# Side-chain changes in a helical minibinder against ComFB

The site addressed here on competence protein ComFB from Alicyclobacillus poses a problem of mixed chemistry. Its helices present methionine, valine and leucine side chains among charged and polar ones, so a binder must cover greasy surface without stranding the polar groups beside it. Everything said here about structure and binding is computed, not measured.

Target sequence: MLVNVTELLVRHAMSEMEWRRRLPCDCEQCRDDVMALALNQLSPRYVSTDRGEAYVKAQYMNSQLQMDIVRELAVSLQRVANNPRHTGS

Starting binder sequence: NKKKKKFAKLILYAFGLFLKKMLPNILEEIKKMKDKSKKEKLKIAEKRANKIFNQARSVMKELGVPKKEIEDMINKHRKKFDKKVDDILN

This is the structural model for those sequences.
Amino acid sequence: MLVNVTELLVRHAMSEMEWRRRLPCDCEQCRDDVMALALNQLSPRYVSTDRGEAYVKAQYMNSQLQMDIVRELAVSLQRVANNPRHTGS
Amino acid sequence: NKKKKKFAKLILYAFGLFLKKMLPNILEEIKKMKDKSKKEKLKIAEKRANKIFNQARSVMKELGVPKKEIEDMINKHRKKFDKKVDDILN
């Protein structure tokens, strides 16, 4: 099974850090906007392995990737919070 | 101003979670080292933790977090980490 480790780690970080509570509204569109902006600034890392195994290994072995994810999520969240696409804030 | 302070608090929160996530990995690796002396384990732990702290410091500075807030947060985590390393090695 083909898996993008970067996307898995970004999704995990979003759930773990409660990033949704820092958006103008708690909706899937705002969450997806933050993730899209962050992912487009990050390099994809495809592996042909079980999704769970790749996710665990990447999470524990790559402090630089984890750092890059935090940076891009924070920047992207600030951008979405300042310029929401809808009025549901 | 108000928006800059909110962003700095967000960054500090995010990097606090990052440190809480990454530092325990170092502790687990140190516990598993069978063929290393206490001094070697201490040096490895310090080197790996410093790398993580310097990475976090550099990015928080880049994002505009005031130096005092960065250092206060990092020092709090460093003190906790150093104590846990000491507990493991003694």

The 90-residue binder meets the site mainly through its first helix, with support from the second. Changed residues always belong to the binder. Each design is made from, and compared with, the best so far, called the reference, which is initially the starting binder.

## K3Y+F7M+E62K

In the first helix, K3 grazes target Q78 and F7 packs against it, while E62 in the second helix brushes target R71. With K3Y+F7M+E62K, predicted binding comes out much weaker than for the reference. No reliable pose emerges. Losing the aromatic ring or placing a positive charge near the arginine could be responsible, but the changes cannot be separated.

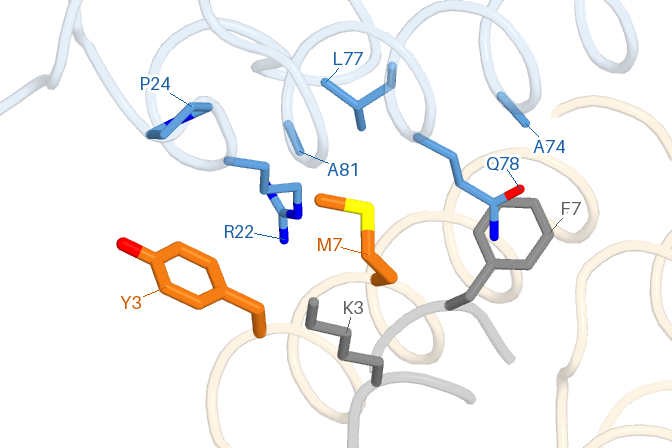
F7M and K3Y near target R22, L77 and Q78, with old side chains gray, new ones orange and target residues blue. These views use one predicted model apiece and draw its polar contacts as dashes; the text counts only contacts that most of the models share.

## F15P

F15, in the first helix, rests on target M67 and V70. Predicted affinity following F15P falls sharply, and the binder cannot be placed with confidence. Proline removes a large hydrophobic contact and lacks the amide hydrogen that a helix needs, so packing and backbone probably both suffer.

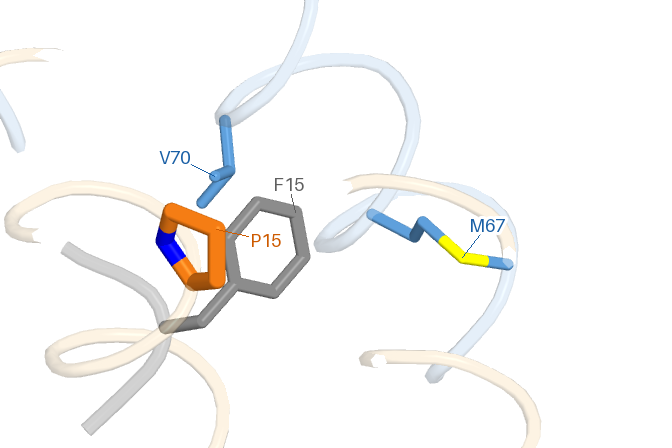
F15P beside target M67 and V70.

## F18W+Q55V+L63Y

F18 lies against target Q66, M67 and V70. In the second helix, Q55 hydrogen-bonds to target Q64, and L63 skims target R71 and V75. Next to the reference, F18W+Q55V+L63Y is predicted to bind far worse. Its pose is uncertain. The larger rings may crowd the interface, and valine cannot replace the glutamine's hydrogen bond.

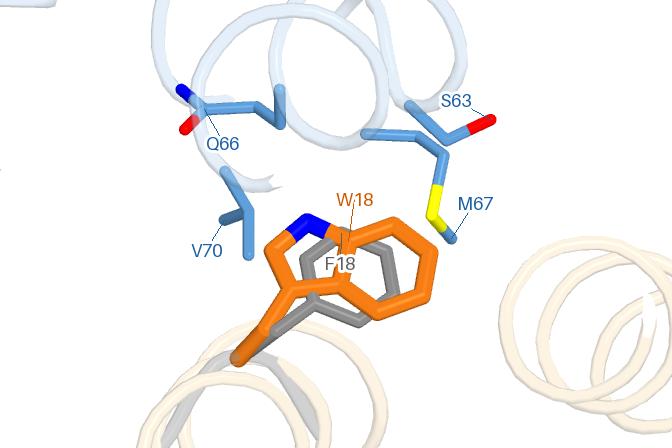
F18W, laid onto the reference pose, with target S63, Q66, M67 and V70.

## L17F+F18Y+L63N

L17 contacts target M17, F18 covers target Q66, M67 and V70, and L63 lightly touches target R71 and V75. In the model, L17F+F18Y+L63N is roughly neutral for binding, and the reference stays.

F17 spreads over target E16, M17 and V70, Y18 keeps the old packing and adds a hydrogen bond to the backbone of target S63, and N63 only grazes target R71. Binder F7 and L10 gain packing, but binder K21 loses its hydrogen bond to target Q66. Gains and losses may cancel.

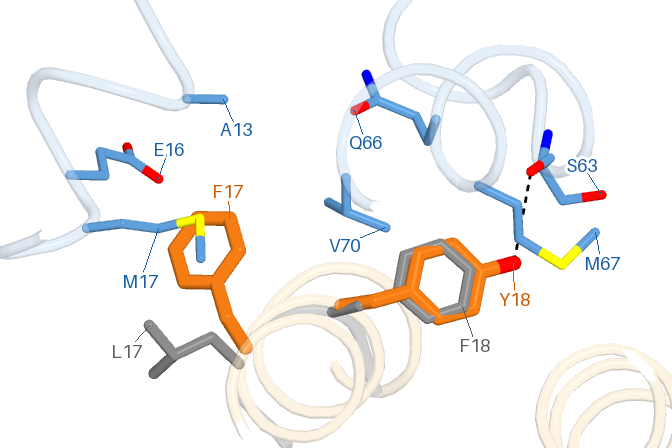
F18Y and L17F near target E16, M17, S63, Q66, M67 and V70.

## L10A+L17R+V59A

L10 packs against target W19, R22 and L77, L17 against target M17, and second-helix V59 against target M67 and R71. On this prediction, L10A+L17R+V59A would make binding weaker.

A10 retains only target R22, and A59 only target M67. R17 trades its methionine contact for a salt bridge with target E16, which apparently cannot repay the combined loss of hydrophobic packing.

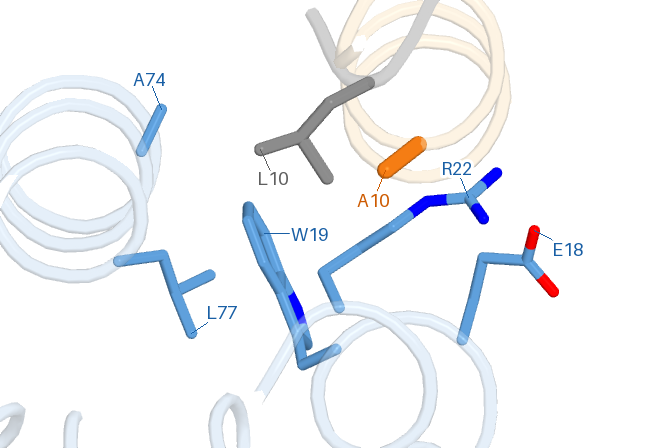
L10A near target W19, R22, A74 and L77.

## A14V

A14, on the binding face of the first helix, touches target W19. With A14V, computed binding comes out much weaker than for the reference, and no dependable pose is found. Valine branches at the β-carbon, so it may add bulk too near the backbone, and it also suits a helix less well than alanine.

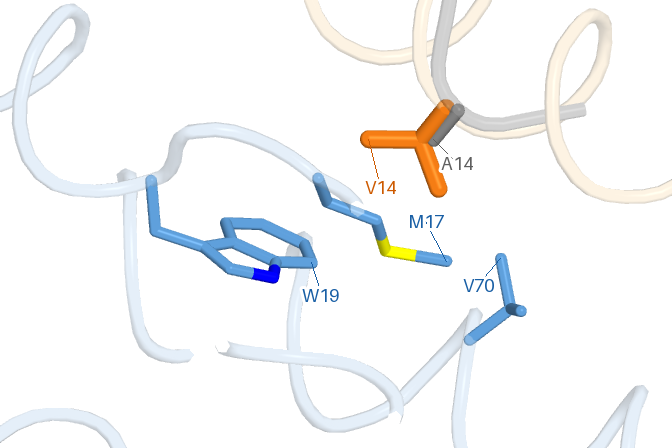
A14V among target M17, W19 and V70.

## A14L

The same alanine, against target W19, now becomes leucine. Predicted affinity following A14L increases, and this design becomes the reference.

L14 packs on target M17 and A74, while binder L10 loses contact with target W19. Leucine favors helices and branches one carbon farther out than valine, which probably lets it reach nonpolar surface without crowding near the backbone. Shape seems to matter more than added hydrophobicity alone.

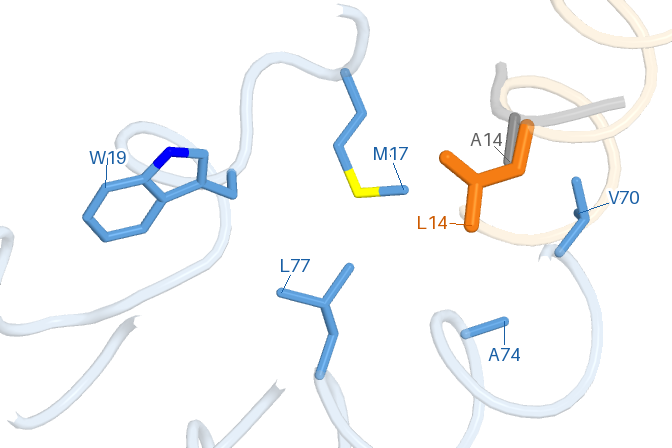
A14L among target M17, W19, V70, A74 and L77.

## K3N+F18I+A56G

K3 grazes target Q78, F18 covers target Q66, M67 and V70, and second-helix A56 just reaches target M67. Next to the reference, K3N+F18I+A56G is expected to bind worse.

N3 makes no lasting contact, while I18 and G56 keep their predecessors' partners. Binder K21 loses its hydrogen bond to target Q66, and binder V59 leaves target M67. β-Branching at 18 or a flexible glycine at 56 may unsettle the helices.

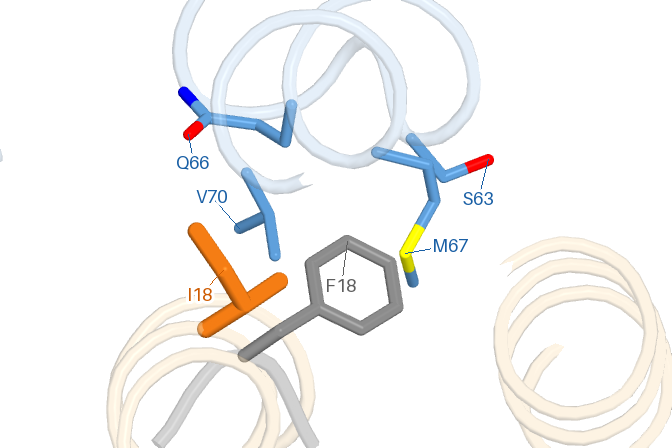
F18I against target S63, Q66, M67 and V70.

## K21Q+I52H+L63T

First-helix K21 forms a salt bridge with target E16 and a hydrogen bond to target Q66. In the second helix, I52 brushes target S63 and L63 rests on target R71. K21Q+I52H+L63T is predicted to be strongly detrimental to binding. No trustworthy pose remains to show whether the lost charge or the polar replacements in the second helix matter more.

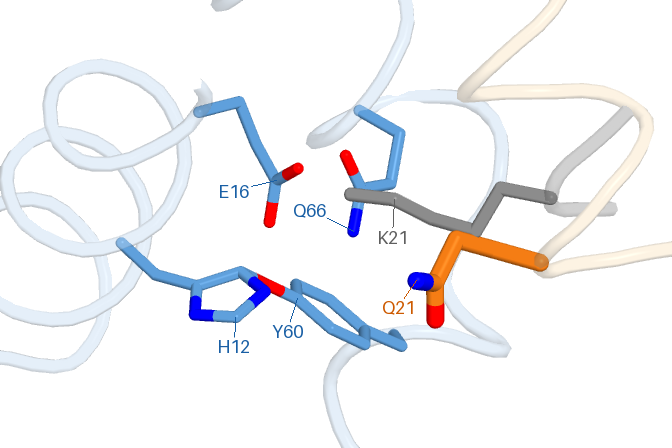
K21Q near target H12, E16, Y60 and Q66.

## K21T+M22Y+A56R

K21 engages target E16 and Q66, its neighbor M22 packs on target M61, S63 and Q66, and A56 skims target M67. On this prediction, K21T+M22Y+A56R would make binding far weaker. The complex is left without a well-defined pose. A rigid ring at 22 or a long, charged side chain at 56 may not fit, though neither is tested alone.

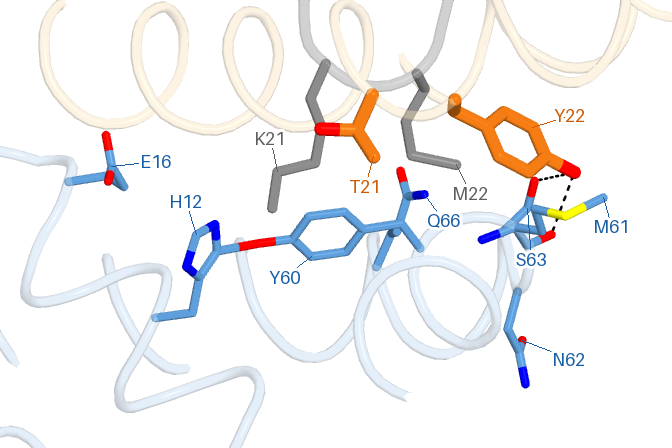
M22Y and K21T near target E16, Y60, M61, S63 and Q66.

## Y13N

In the reference, first-helix Y13 lies against target R22. With Y13N, modelled binding comes out much weaker.

N13 has no steady partner, and binder E62 loses its salt bridge to target R71. Short, neutral asparagine seems to offer target R22 neither a broad packing surface nor an opposite charge.

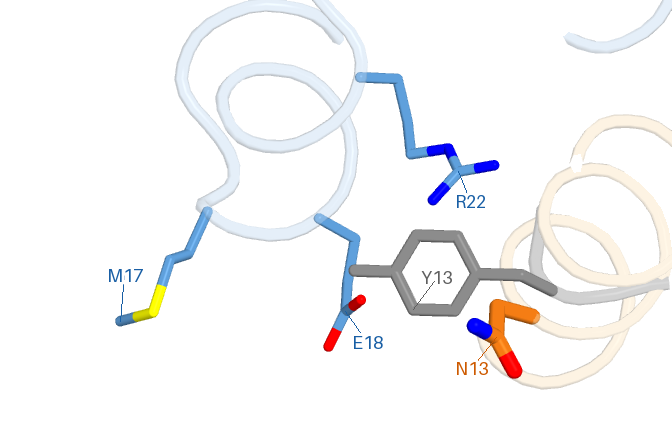
Y13N near target M17, E18 and R22.

## L10K+F18N+E62I

L10 packs on target R22 and L77, F18 covers target Q66, M67 and V70, and E62 pairs with target R71. Computed affinity following L10K+F18N+E62I decreases.

The binder adopts a different pose, with K10 bridging to target E16, N18 touching only target M67, and I62 resting on target A74 and Q78. Making two hydrophobic positions polar may remove what held the original arrangement.

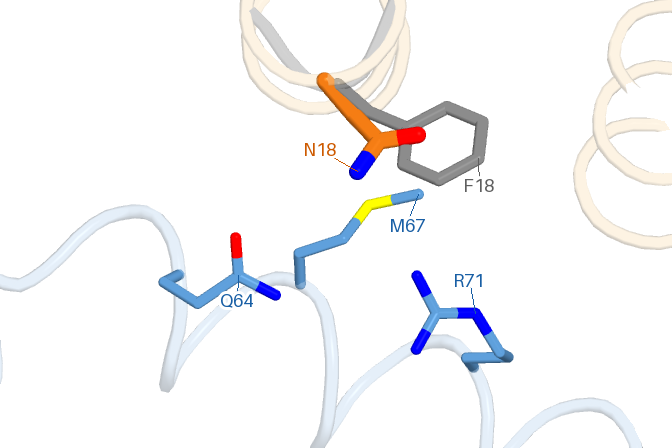
F18N with target Q64, M67 and R71, the earlier binder being laid onto the variant's pose.

## L10I+Q55L+L63E

L10 contacts target R22 and L77, Q55 hydrogen-bonds to target S63 and Q64, and L63 packs on target R71. Next to the reference, L10I+Q55L+L63E is predicted to bind much worse. It has no convincing pose. Leucine cannot make the glutamine's hydrogen bonds, a plausible cost, although the other changes may contribute.

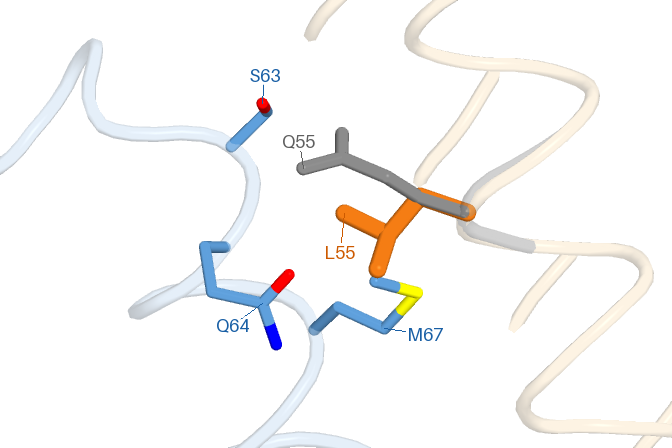
Q55L, laid onto the reference pose, with target S63, Q64 and M67.

## Y13I+F18I+L63I

Y13 rests on target R22, F18 on target Q66, M67 and V70, and L63 on target R71. In the model, Y13I+F18I+L63I is highly detrimental to binding.

I13 finds no stable contact, I18 loses target Q66, and I63 only skims target R71 and A74. Some packing appears elsewhere, but binder L14 shifts from target M17 and A74 to W19, and binder L17 also leaves target M17. The β-branched replacements may disturb how the helices sit.

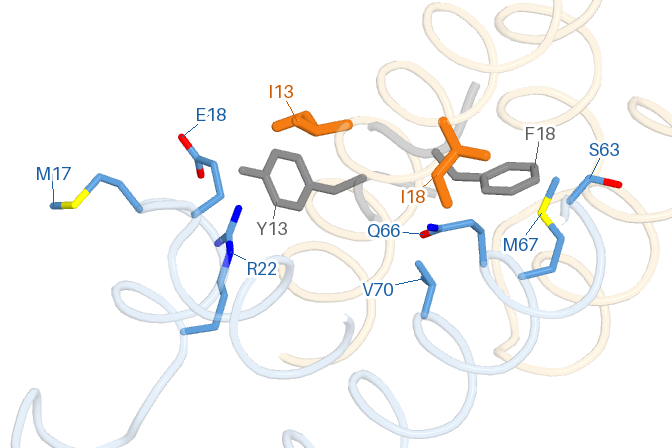
F18I and Y13I near target M17, R22, Q66, M67 and V70.

## Y13D+F18L+N25L

Along the first helix, Y13 packs on target R22, F18 on target Q66, M67 and V70, and N25 on target M61. On this prediction, Y13D+F18L+N25L would make binding much stronger, and this design becomes the reference.

D13 forms a salt bridge with target R22, while L18 and L25 keep their predecessors' partners. Binder L14 gains target R22, and binder Q55 and A56 pack on target S63 and M67, respectively. Binder V59 loses target M67, and binder E62 loses its salt bridge.

Aspartate resembles asparagine in size, which suggests that its charge matters at 13. Leucine may fit more easily at 18 and suit the methionine better at 25, but no change can be credited alone.

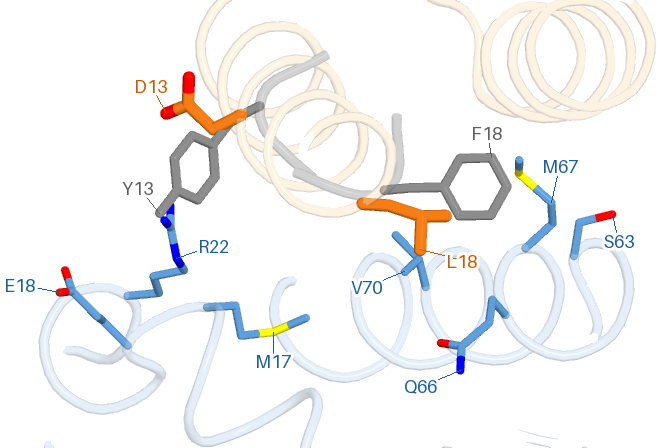
F18L and Y13D near target M17, R22, Q66, M67 and V70.

## K21S

K21 now pairs with target E16, packs on target Y60 and hydrogen-bonds to target Q66. With K21S, predicted binding comes out about equal to that of the reference, which is retained.

S21 makes no persistent contact, and binder M22 loses target M61. The contacts do not explain this tolerance, though exposed polar interactions often gain little over contact with water. The lost lysine may therefore not explain the earlier designs containing K21Q or K21T.

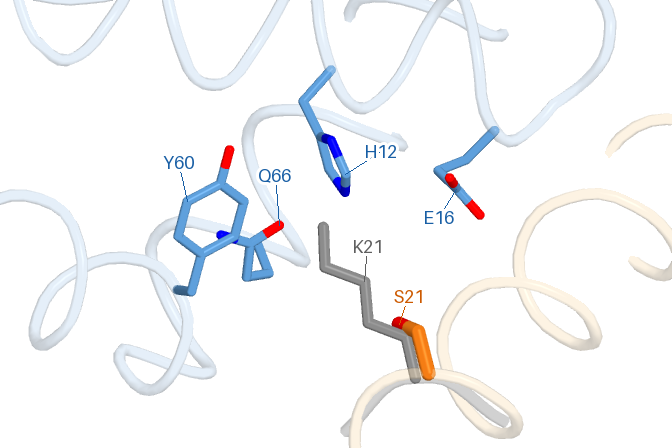
K21S near target H12, E16, Y60 and Q66.

## L10P

L10 at this stage only brushes target R22, A74 and L77. Modelled affinity following L10P decreases.

P10 merely grazes target R22, binder K21 loses its hydrogen bond to target Q66, and binder L63 leaves target R71. Such distant losses suggest that proline distorts the helix and shifts the interface.

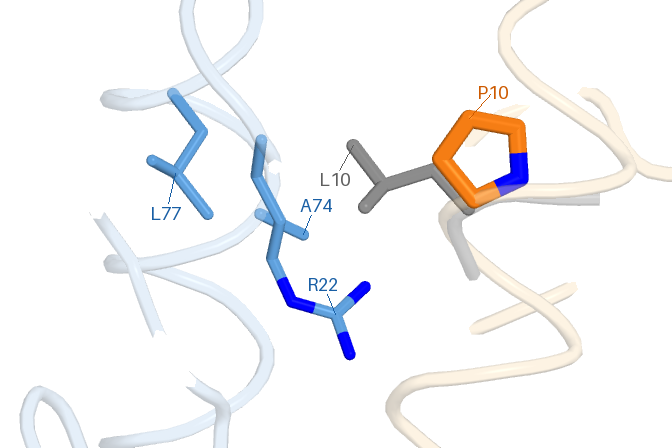
L10P near target R22, A74 and L77.

## K21R

K21 again starts in contact with target E16, Y60 and Q66. The K21R variant is expected to bind about as well as the reference, which is kept.

R21 reproduces the salt bridge, packing and hydrogen bond. Together with the serine result, this suggests that position 21 contributes little net affinity here.

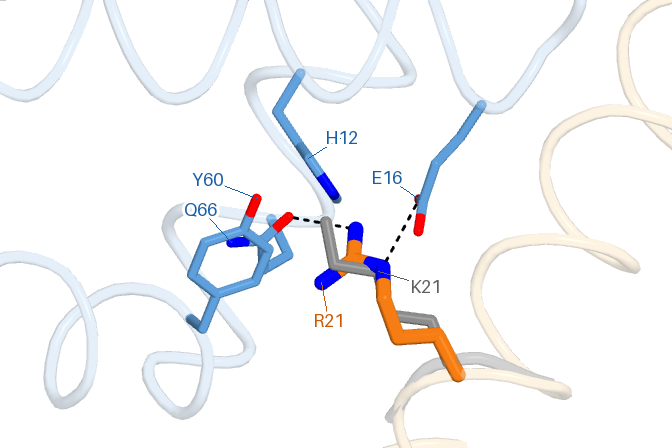
K21R near target H12, E16, Y60 and Q66.

## M22Q+E28Q+E62Q

M22 packs on target M61, S63 and Q66, first-helix E28 has no steady partner, and E62 lightly touches target R71. M22Q+E28Q+E62Q is predicted to be very detrimental to binding.

Q22 hydrogen-bonds to the backbone of target Y60 but loses target M61, while Q28 and Q62 gain nothing. Binder L14 and Q55 add packing, but binder L17 leaves target M17 and binder K21 loses its bond to target Q66. A polar amide may be a poor substitute for methionine here, although removing two negative charges could also matter.

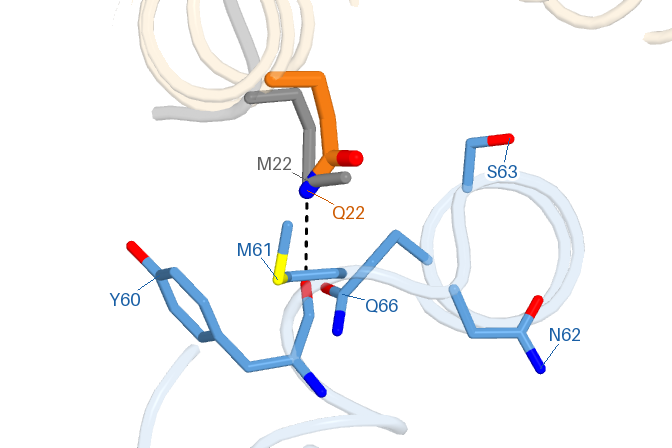
M22Q near target Y60, M61, S63 and Q66.

## The resulting design

The best design carries Y13D+A14L+F18L+N25L. It has a confidently modelled interface and is predicted to bind far better than the starting binder.

Final binder sequence: NKKKKKFAKLILDLFGLLLKKMLPLILEEIKKMKDKSKKEKLKIAEKRANKIFNQARSVMKELGVPKKEIEDMINKHRKKFDKKVDDILN

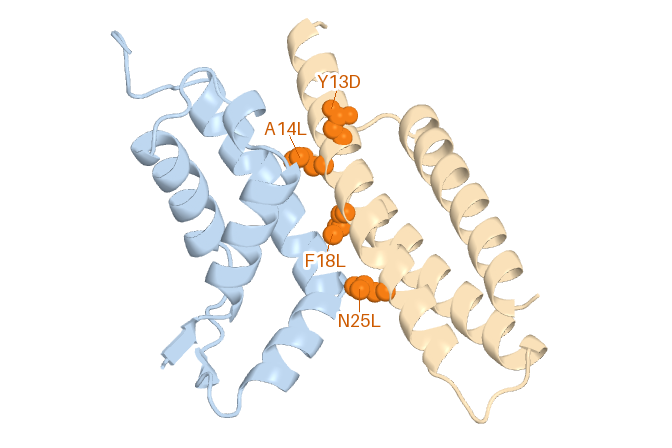
The final complex, with the target pale blue, the binder pale orange and side chains that differ from the start as orange spheres.

## What this target asks of a binder

The predictions favor an unbroken first helix with a hydrophobic face: L14 against target M17 and A74, F15 and L18 over target M67 and V70, and M22 and L25 against target M61. Binder F7 and L17 extend this face onto target Q78 and M17. Position 13 appears to need a partner for target R22, either an aromatic ring or, as in the best design, an aspartate. In the second helix, Q55 supplies hydrogen bonds to target S63 and Q64, while A56, V59 and L63 pack on target M67 or R71. Position 21 tolerates serine or arginine in place of lysine.

The predictions disfavor proline at 10 or 15, valine at 14 and asparagine at 13. Less certainly, because the changes come in groups, they also disfavor isoleucine at 18, loss of the glutamine at 55, and trading hydrophobic packing for new polar contacts.